Fitting a helical minibinder to a Halomonas tetratricopeptide repeat protein

A surface that mixes hydrocarbon with polar groups poses a double problem: a binder must cover the nonpolar patches while replacing the hydrogen bonds to water that it displaces. The helical site on this tetratricopeptide repeat protein from Halomonas is such a surface. All structures and binding effects described here come from computation, not measurement.

Target sequence: MEKDLVIRAHAAFNEGDYIAAKKLYQKAAKLYGETLFSVNVVLCDKYLQVASGKEKSTINSLIESAEVKKLHEQMRDMQRQLREKDANINERFKELAILTRILEEKDNTVSA

Starting minibinder, 72 residues: SRELTRRIRKEKLRELREHLPPEFKPVVDEFISNIAKLPDNDEIEEIFDRNYKQQYRTLARIAAAYPRELAQ

Computed backbone of the complex, before any changes:
Amino acid sequence: MEKDLVIRAHAAFNEGDYIAAKKLYQKAAKLYGETLFSVNVVLCDKYLQVASGKEKSTINSLIESAEVKKLHEQMRDMQRQLREKDANINERFKELAILTRILEEKDNTVSA
Amino acid sequence: SRELTRRIRKEKLRELREHLPPEFKPVVDEFISNIAKLPDNDEIEEIFDRNYKQQYRTLARIAAAYPRELAQ
């Protein structure tokens, strides 16, 4: 029994060896439960159908389309915008902390 | 927090489902169903965490390649 089985299955899938990945996922399913890896096996089968040409090449062209490149660029831009907004929020928190301290000092001096 | 993580993952899969080709929608439905069946076990959760990230990434790449006008 090897934890490496799951790691090897993922590696085979990422390298495009869907036959090997499927066999490894099926072995892992027997060890850890069919529920954990049933989706992995189905995805292997769908990718094999594309590779064999039994299904039209729609999935393959979808993966490699120019639209994928555009979407990845959009994701990078959104991630950059999120990082910028996070930085702005952090600066707002620093400013609020300073203001809170000033108001507490003012209350101690003026407070009845 | 295991329950919260599983709820978040199911919701992310539900959202992703609407951006996938029709032939992959049943795969997502099975994925959601499988999350609901996971036992409360630390070893299984660790294995599933890595498996979820692997297969979510795969489905997200398929969704990203699928034209928006077809996913409506």
């Amino acid at each position: 029994m090897e934890k490496d089985l799951v790691i090897r299955a993922h590696a085979a899938f990422n390298e495009g060896d869907y036959i090997a990945a499927k066999k490894l996922y099926q072995k892992a399913a027997k060890l850890y439960g069919e529920t954990l890896f049933s989706v992995n096996v189905v995805l292997c089968d769908k990718y094999l159908q594309v590779a064999s040409g039994k299904e039209k090449s729609t999935i393959n062209s979808l993966i490699e389309s120019a639209e994928v490149k555009k979407l990845h660029e959009q994701m990078r831009d959104m991630q950059r915008q999120l990082r910028e907004k996070d930085a702005n929020i952090n600066e707002r928190f620093k400013e609020l902390a300073i203001l809170t301290r000033i108001l507490e000092e003012k209350d101690n001096t003026v407070s009845a | 927090s295991r329950e919260l993580t599983r709820r978040i993952r199911k919701e992310k899969l539900r959202e992703l489902r609407e951006h996938l080709p029709p032939e992959f929608k049943p795969v997502v439905d099975e994925f959601i169903s499988n999350i609901a069946k996971l036992p409360d076990n630390d070893e299984i959760e660790e294995i599933f965490d890595r498996n979820y990230k692997q297969q979510y990434r795969t489905l997200a790449r398929i969704a990203a390649a699928y034209p928006r006008e077809l996913a409506q």

The binder engages through its second and third helices. Each mutant is made from, and compared with, the incumbent, the best design so far.

With F24L and E30H, predicted affinity decreases. The binder's Phe24 spans target Leu43, Lys46 and Ile59, whereas leucine reaches only Ile59. His30 preserves Glu30's hydrogen bond to target Ser38 but loses its packing on Val39. Either loss could be responsible.

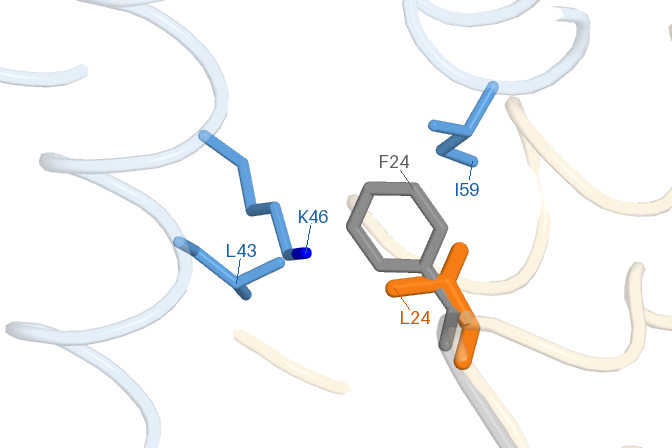
F24L beside target Leu43, Lys46 and Ile59, with the old side chain gray, the new one orange and target residues blue. Dashes in these pictures mark polar contacts in a single prediction; some don't hold up in repeat predictions, and the text doesn't count them.

The mutant P21Q, R57L, I62M is predicted to bind more weakly. Position 21 makes no steady contact either way, Leu57 finds target Gln79, and Met62 stays on target Tyr47. The pose shifts, however, and binder Phe24 and Thr58 lose target Leu43 and Tyr47 respectively, which may outweigh the gains.

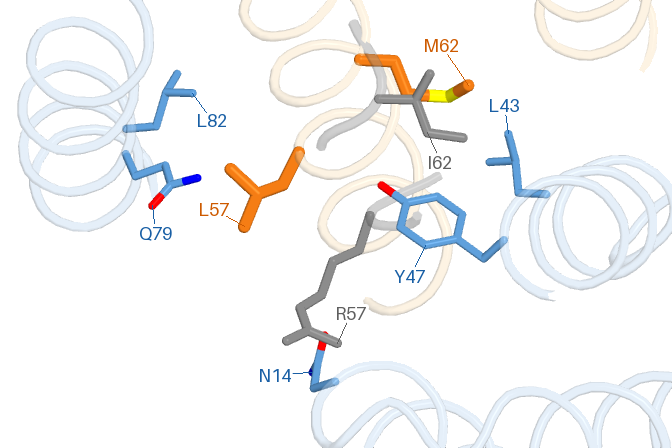
I62M and R57L with target Asn14, Leu43, Tyr47, Gln79 and Leu82.

V27A with I47D is predicted to destabilize the complex greatly, and no reliable binding mode emerges. In the incumbent, Val27 rests on target Leu43 and Lys46, and Ile47 on target Tyr32 and Phe37. Alanine would shrink the first contact, and aspartate would press a charge against aromatic rings.

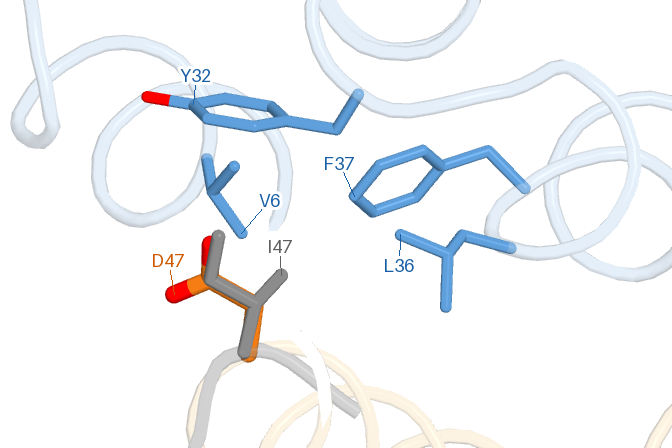
I47D overlaid on the incumbent's pose, near target Val6, Tyr32, Leu36 and Phe37.

For N34Y, R57K and A64E, the modelled interaction gets weaker and the placement becomes uncertain. Binder Arg57 and Ala64 have little contact to lose, but Asn34 hydrogen-bonds to target Ser38 and the backbone of Thr35. A bulky phenol is unlikely to reproduce that geometry.

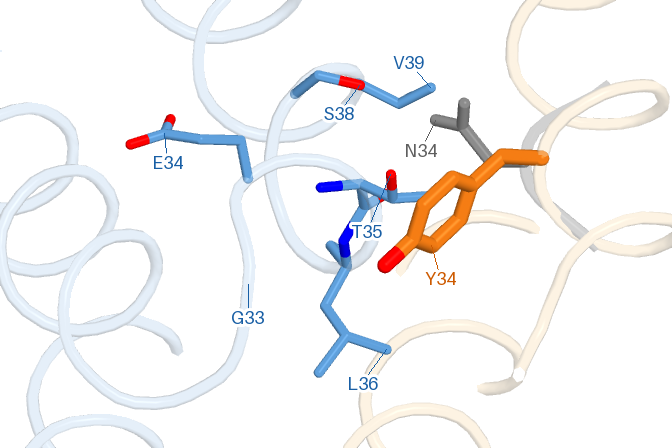
N34Y overlaid on the incumbent's pose, near target Thr35, Ser38 and Val39.

Combining F24Q and Q54P makes predicted affinity decrease sharply, leaving the pose unresolved. Glutamine replaces the ring against target Leu43 and Ile59 with a polar amide. Proline cannot make Gln54's hydrogen bond to target Asn14 and may also distort the third helix.

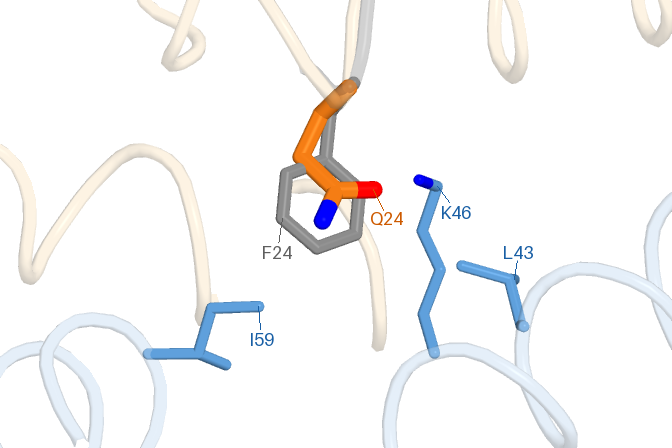
F24Q overlaid on the incumbent's pose, near target Leu43, Lys46 and Ile59.

F31Y and N34D together are predicted to destabilize the complex, with no dependable pose. Tyrosine adds a hydroxyl to the ring that packs on target Val39. Aspartate keeps Asn34's shape but cannot donate a hydrogen bond, which may matter beside the backbone of target Thr35.

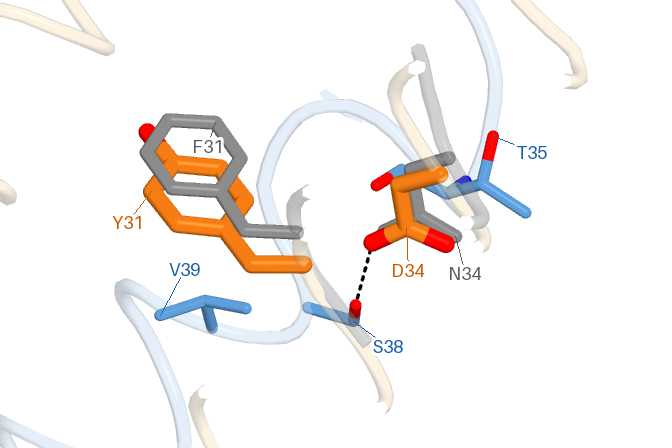
N34D and F31Y with target Thr35, Ser38 and Val39.

A mutant carrying E30Q and T58M is predicted to bind more weakly, in a doubtful orientation. Glutamine removes the charge from the partner of target Ser38. Binder Thr58 nestles against target Phe13, Leu43 and Tyr47, where a long methionine may fit poorly.

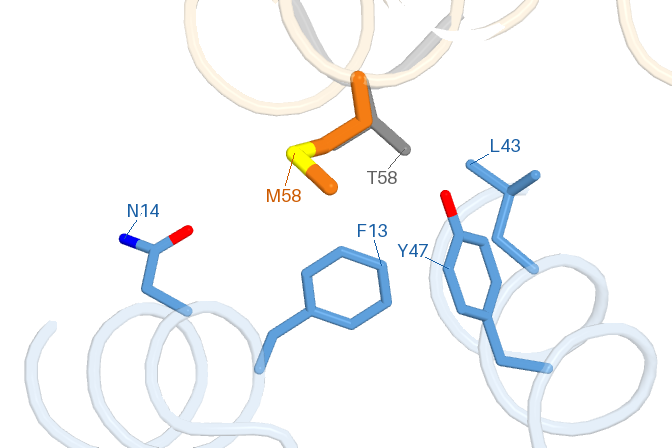
T58M overlaid on the incumbent's pose, near target Phe13, Asn14, Leu43 and Tyr47.

With F24I and L59R, the modelled interaction gets much weaker and has no settled geometry. Isoleucine lacks the breadth of the Phe24 ring. Binder Leu59 only grazes target Leu43, but arginine could bring charge to that nonpolar patch or disturb the binder's fold.

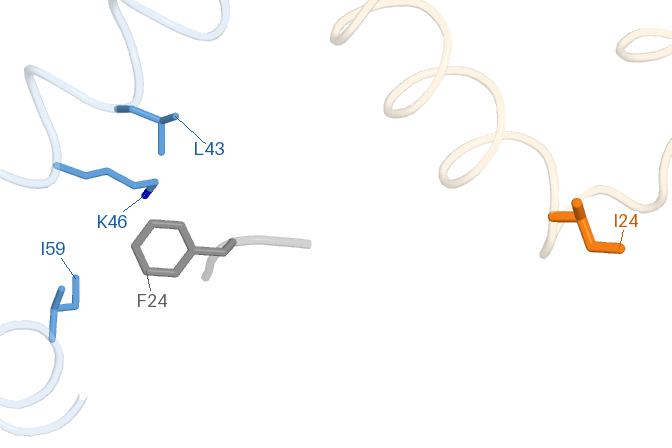
F24I overlaid on the incumbent's pose, near target Leu43, Lys46 and Ile59.

F24W with A64V leaves predicted affinity essentially unchanged, and the incumbent stays. In a shifted pose, Trp24 holds target Leu43 and Lys46 and trades Ile59 for Tyr47, while Val64 makes no steady contact. Set beside the leucine, glutamine and isoleucine mutants, this suggests that an aromatic face suits position 24.

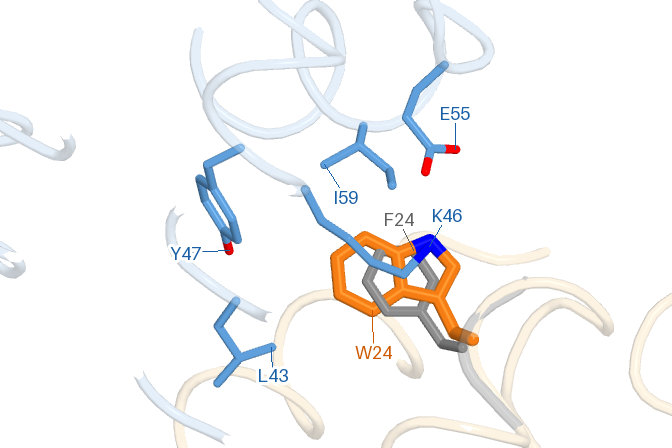
F24W with the old binder overlaid on the new pose, near target Leu43, Lys46, Tyr47, Glu55 and Ile59.

With Q55D and E69Q, predicted affinity increases, and this mutant becomes the incumbent. Binder Gln55 simply lies against target Asn40; the shorter aspartate hydrogen-bonds to it and also touches Val39. Position 69 has no steady contact, so the new bond is the likelier explanation, though the substitutions are not tested apart.

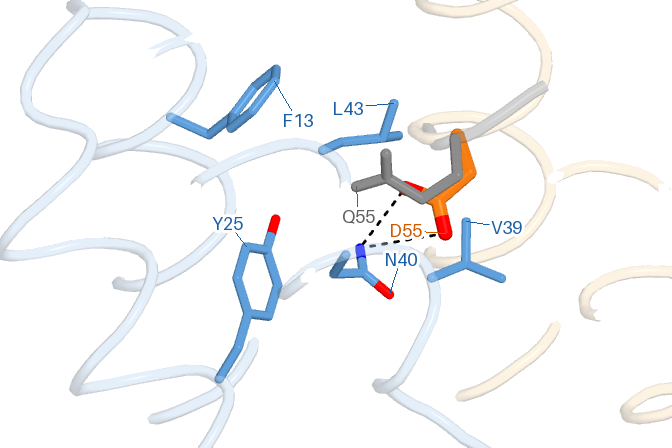
Q55D with target Phe13, Tyr25, Val39, Asn40 and Leu43.

The pair E23Y and N34Y is predicted to bind far more weakly, without a trustworthy pose. Binder Glu23 lies on target Ile59, where a ring may be too bulky. Tyrosine at 34 again removes the amide that bridges target Thr35 and Ser38.

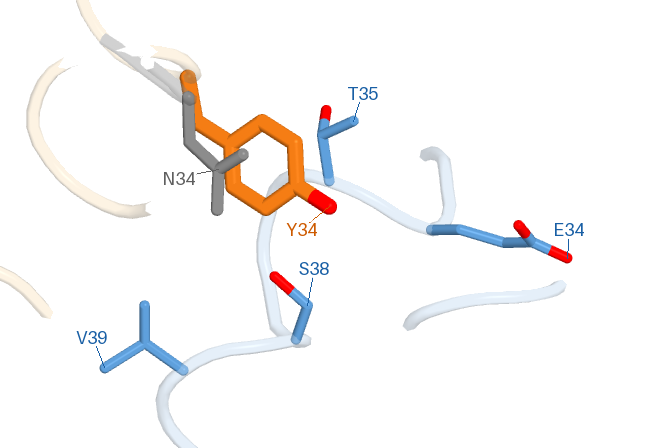
N34Y overlaid on the incumbent's pose, near target Glu34, Thr35, Ser38 and Val39.

E23R, F31M and T58L are predicted to destabilize the complex severely, and the binder's position is left unclear. They reverse a charge beside target Ile59, remove the ring on Val39, and reshape the contact with Phe13, Leu43 and Tyr47. Their separate effects cannot be distinguished.

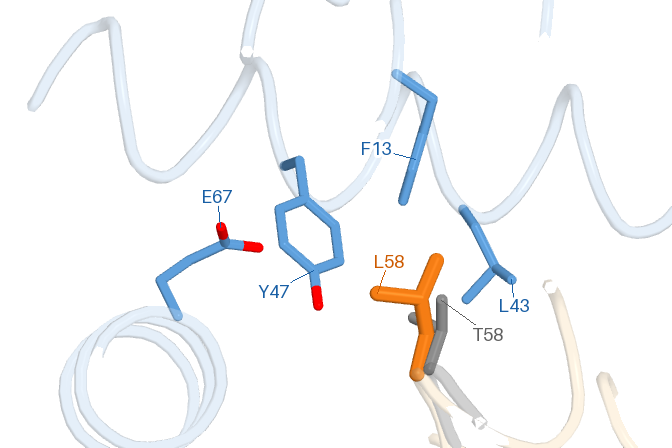
T58L overlaid on the incumbent's pose, near target Phe13, Leu43, Tyr47 and Glu67.

R50L, T58I and I62L are predicted to stabilize the complex, and all three are carried forward. Ile58 keeps threonine's contacts with target Phe13, Leu43 and Tyr47. Unlike methionine or leucine, it retains the branch at the beta carbon, so it plausibly adds hydrocarbon while preserving the fit. Binder Leu62 moves from target Tyr47 to target Leu62 and Ile63. Where Arg50 scarcely met target His10, the Leu50 backbone now hydrogen-bonds to it, as does binder Asn51.

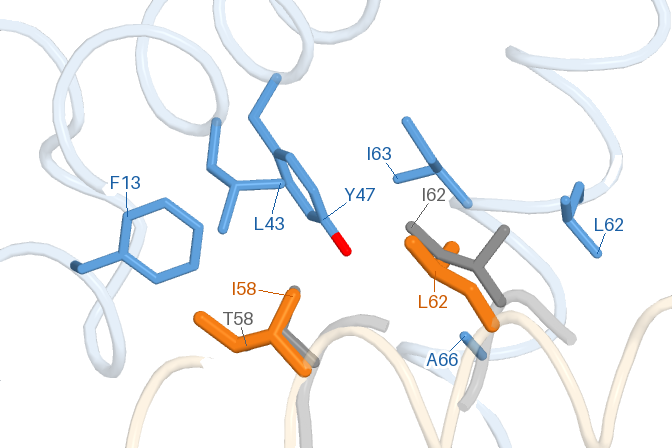
T58I and I62L with target Phe13, Leu43, Tyr47, Leu62, Ile63 and Ala66.

On introducing D55Y and Y66W, predicted affinity decreases steeply. Trp66 touches target Leu62 just as tyrosine does. Tyr55 spreads over target His10, Phe13, Tyr25, Asn40 and Leu43 and hydrogen-bonds to Tyr25, but gives up the bond to Asn40. Binder Asn34 and Asn51 lose hydrogen bonds too, and Ile58 leaves target Leu43, suggesting that the ring wedges the interface apart.

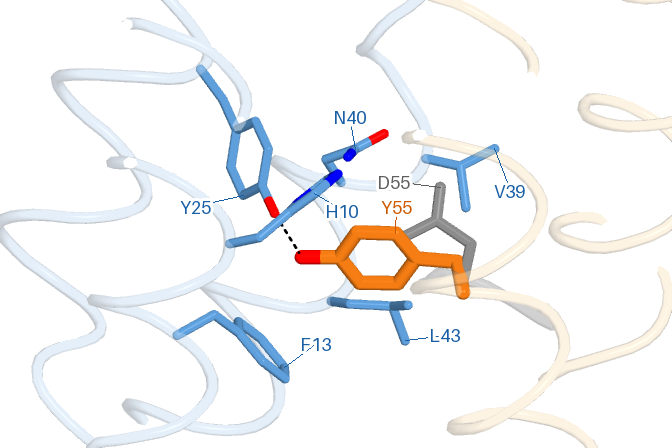
D55Y with target His10, Phe13, Tyr25, Val39, Asn40 and Leu43.

The mutant E23D, Q54H is predicted to bind more tightly and takes over as incumbent. Asp23 keeps the contact with target Ile59. His54 gives up glutamine's hydrogen bond to target Asn14 but packs on Phe13 as well as His10. A flat ring probably suits these aromatic neighbours, although Asp23 may contribute.

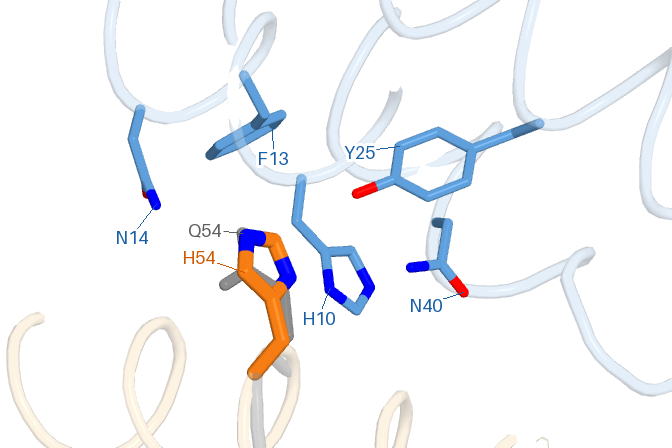
Q54H with target His10, Phe13, Asn14, Tyr25 and Asn40.

For E30Y with I47L, the modelled interaction gets much weaker, and no pose can be assigned with confidence. Tyrosine replaces the carboxylate that bonds to target Ser38. Leucine changes the branching of a side chain now lying against target Lys3 and Tyr32, so even this conservative substitution may share the blame.

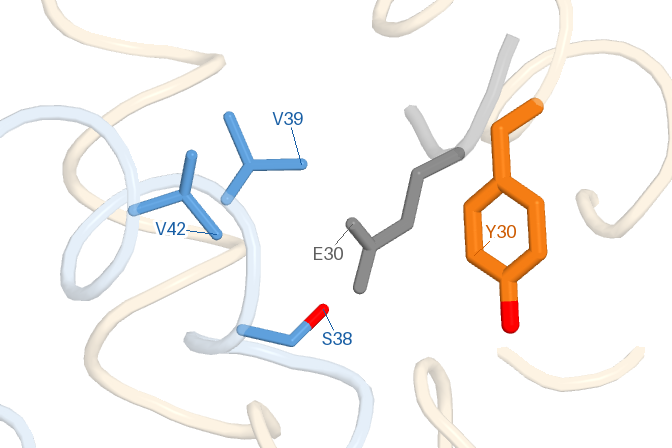
E30Y overlaid on the incumbent's pose, near target Ser38, Val39 and Val42.

I44F, D55Q and A64Y yield a mutant predicted to bind more weakly. Phe44 keeps target Tyr32 but loses Leu36, and Tyr64 packs on target Lys69 in place of a backbone hydrogen bond. Gln55 still bonds to target Asn40, so that bond alone does not explain the result. Binder Asn51 loses its bond to target His10, while His54 gains one to Tyr25.

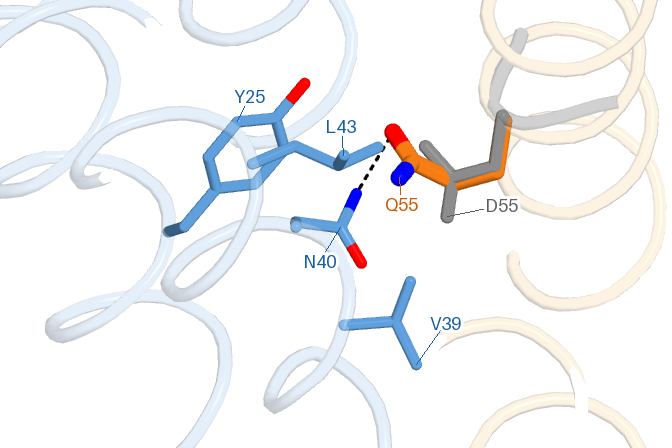
D55Q with target Tyr25, Val39, Asn40 and Leu43.

The best design overall carries E23D, R50L, Q54H, Q55D, T58I, I62L and E69Q. It is predicted to bind far more tightly than the start, with a confidently modelled interface.

Final sequence: SRELTRRIRKEKLRELREHLPPDFKPVVDEFISNIAKLPDNDEIEEIFDLNYKHDYRILARLAAAYPRQLAQ

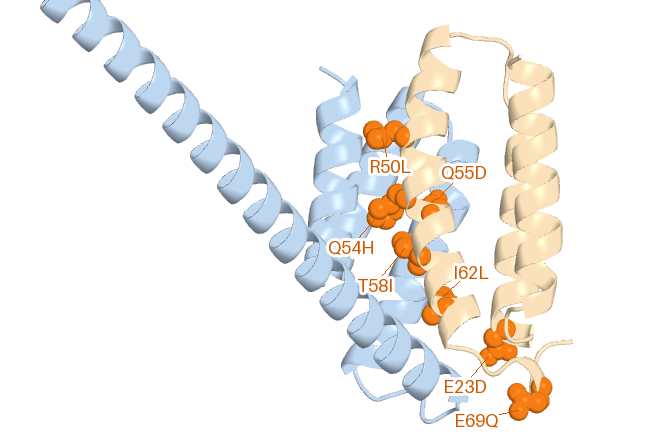
The final complex, with the target pale blue, the binder pale orange and substituted side chains as orange spheres.

Since substitutions always come in groups, the preferences at single positions are inferences. On the binder's second helix, the predictions favor an aromatic residue at 24 near target Lys46 and Ile59, an acid at 23, and Phe31 against target Val39, with Glu30 and Asn34 hydrogen-bonding to the target's Thr35 and Ser38 patch.

On the third helix, they favor Ile44, Ile47 and Phe48 over the patch around target Tyr32 and Leu36, Leu50 on target Val6, and His54 against target His10 and Phe13. Asn51 and a short aspartate at 55 satisfy target Asn40. Beta-branched Ile58 meets target Phe13, Leu43 and Tyr47, and binder Leu62 covers target Leu62 and Ile63. At the rim, binder Glu46 forms a salt bridge with target Lys3, as Arg57 and Arg61 do with target Glu73.

The predictions disfavor tyrosine at the polar positions 30, 34 and 55, nonaromatic residues at 24, charge at 47, and proline within the helix. Throughout, matched shape and preserved hydrogen bonds appear to count for more than added bulk.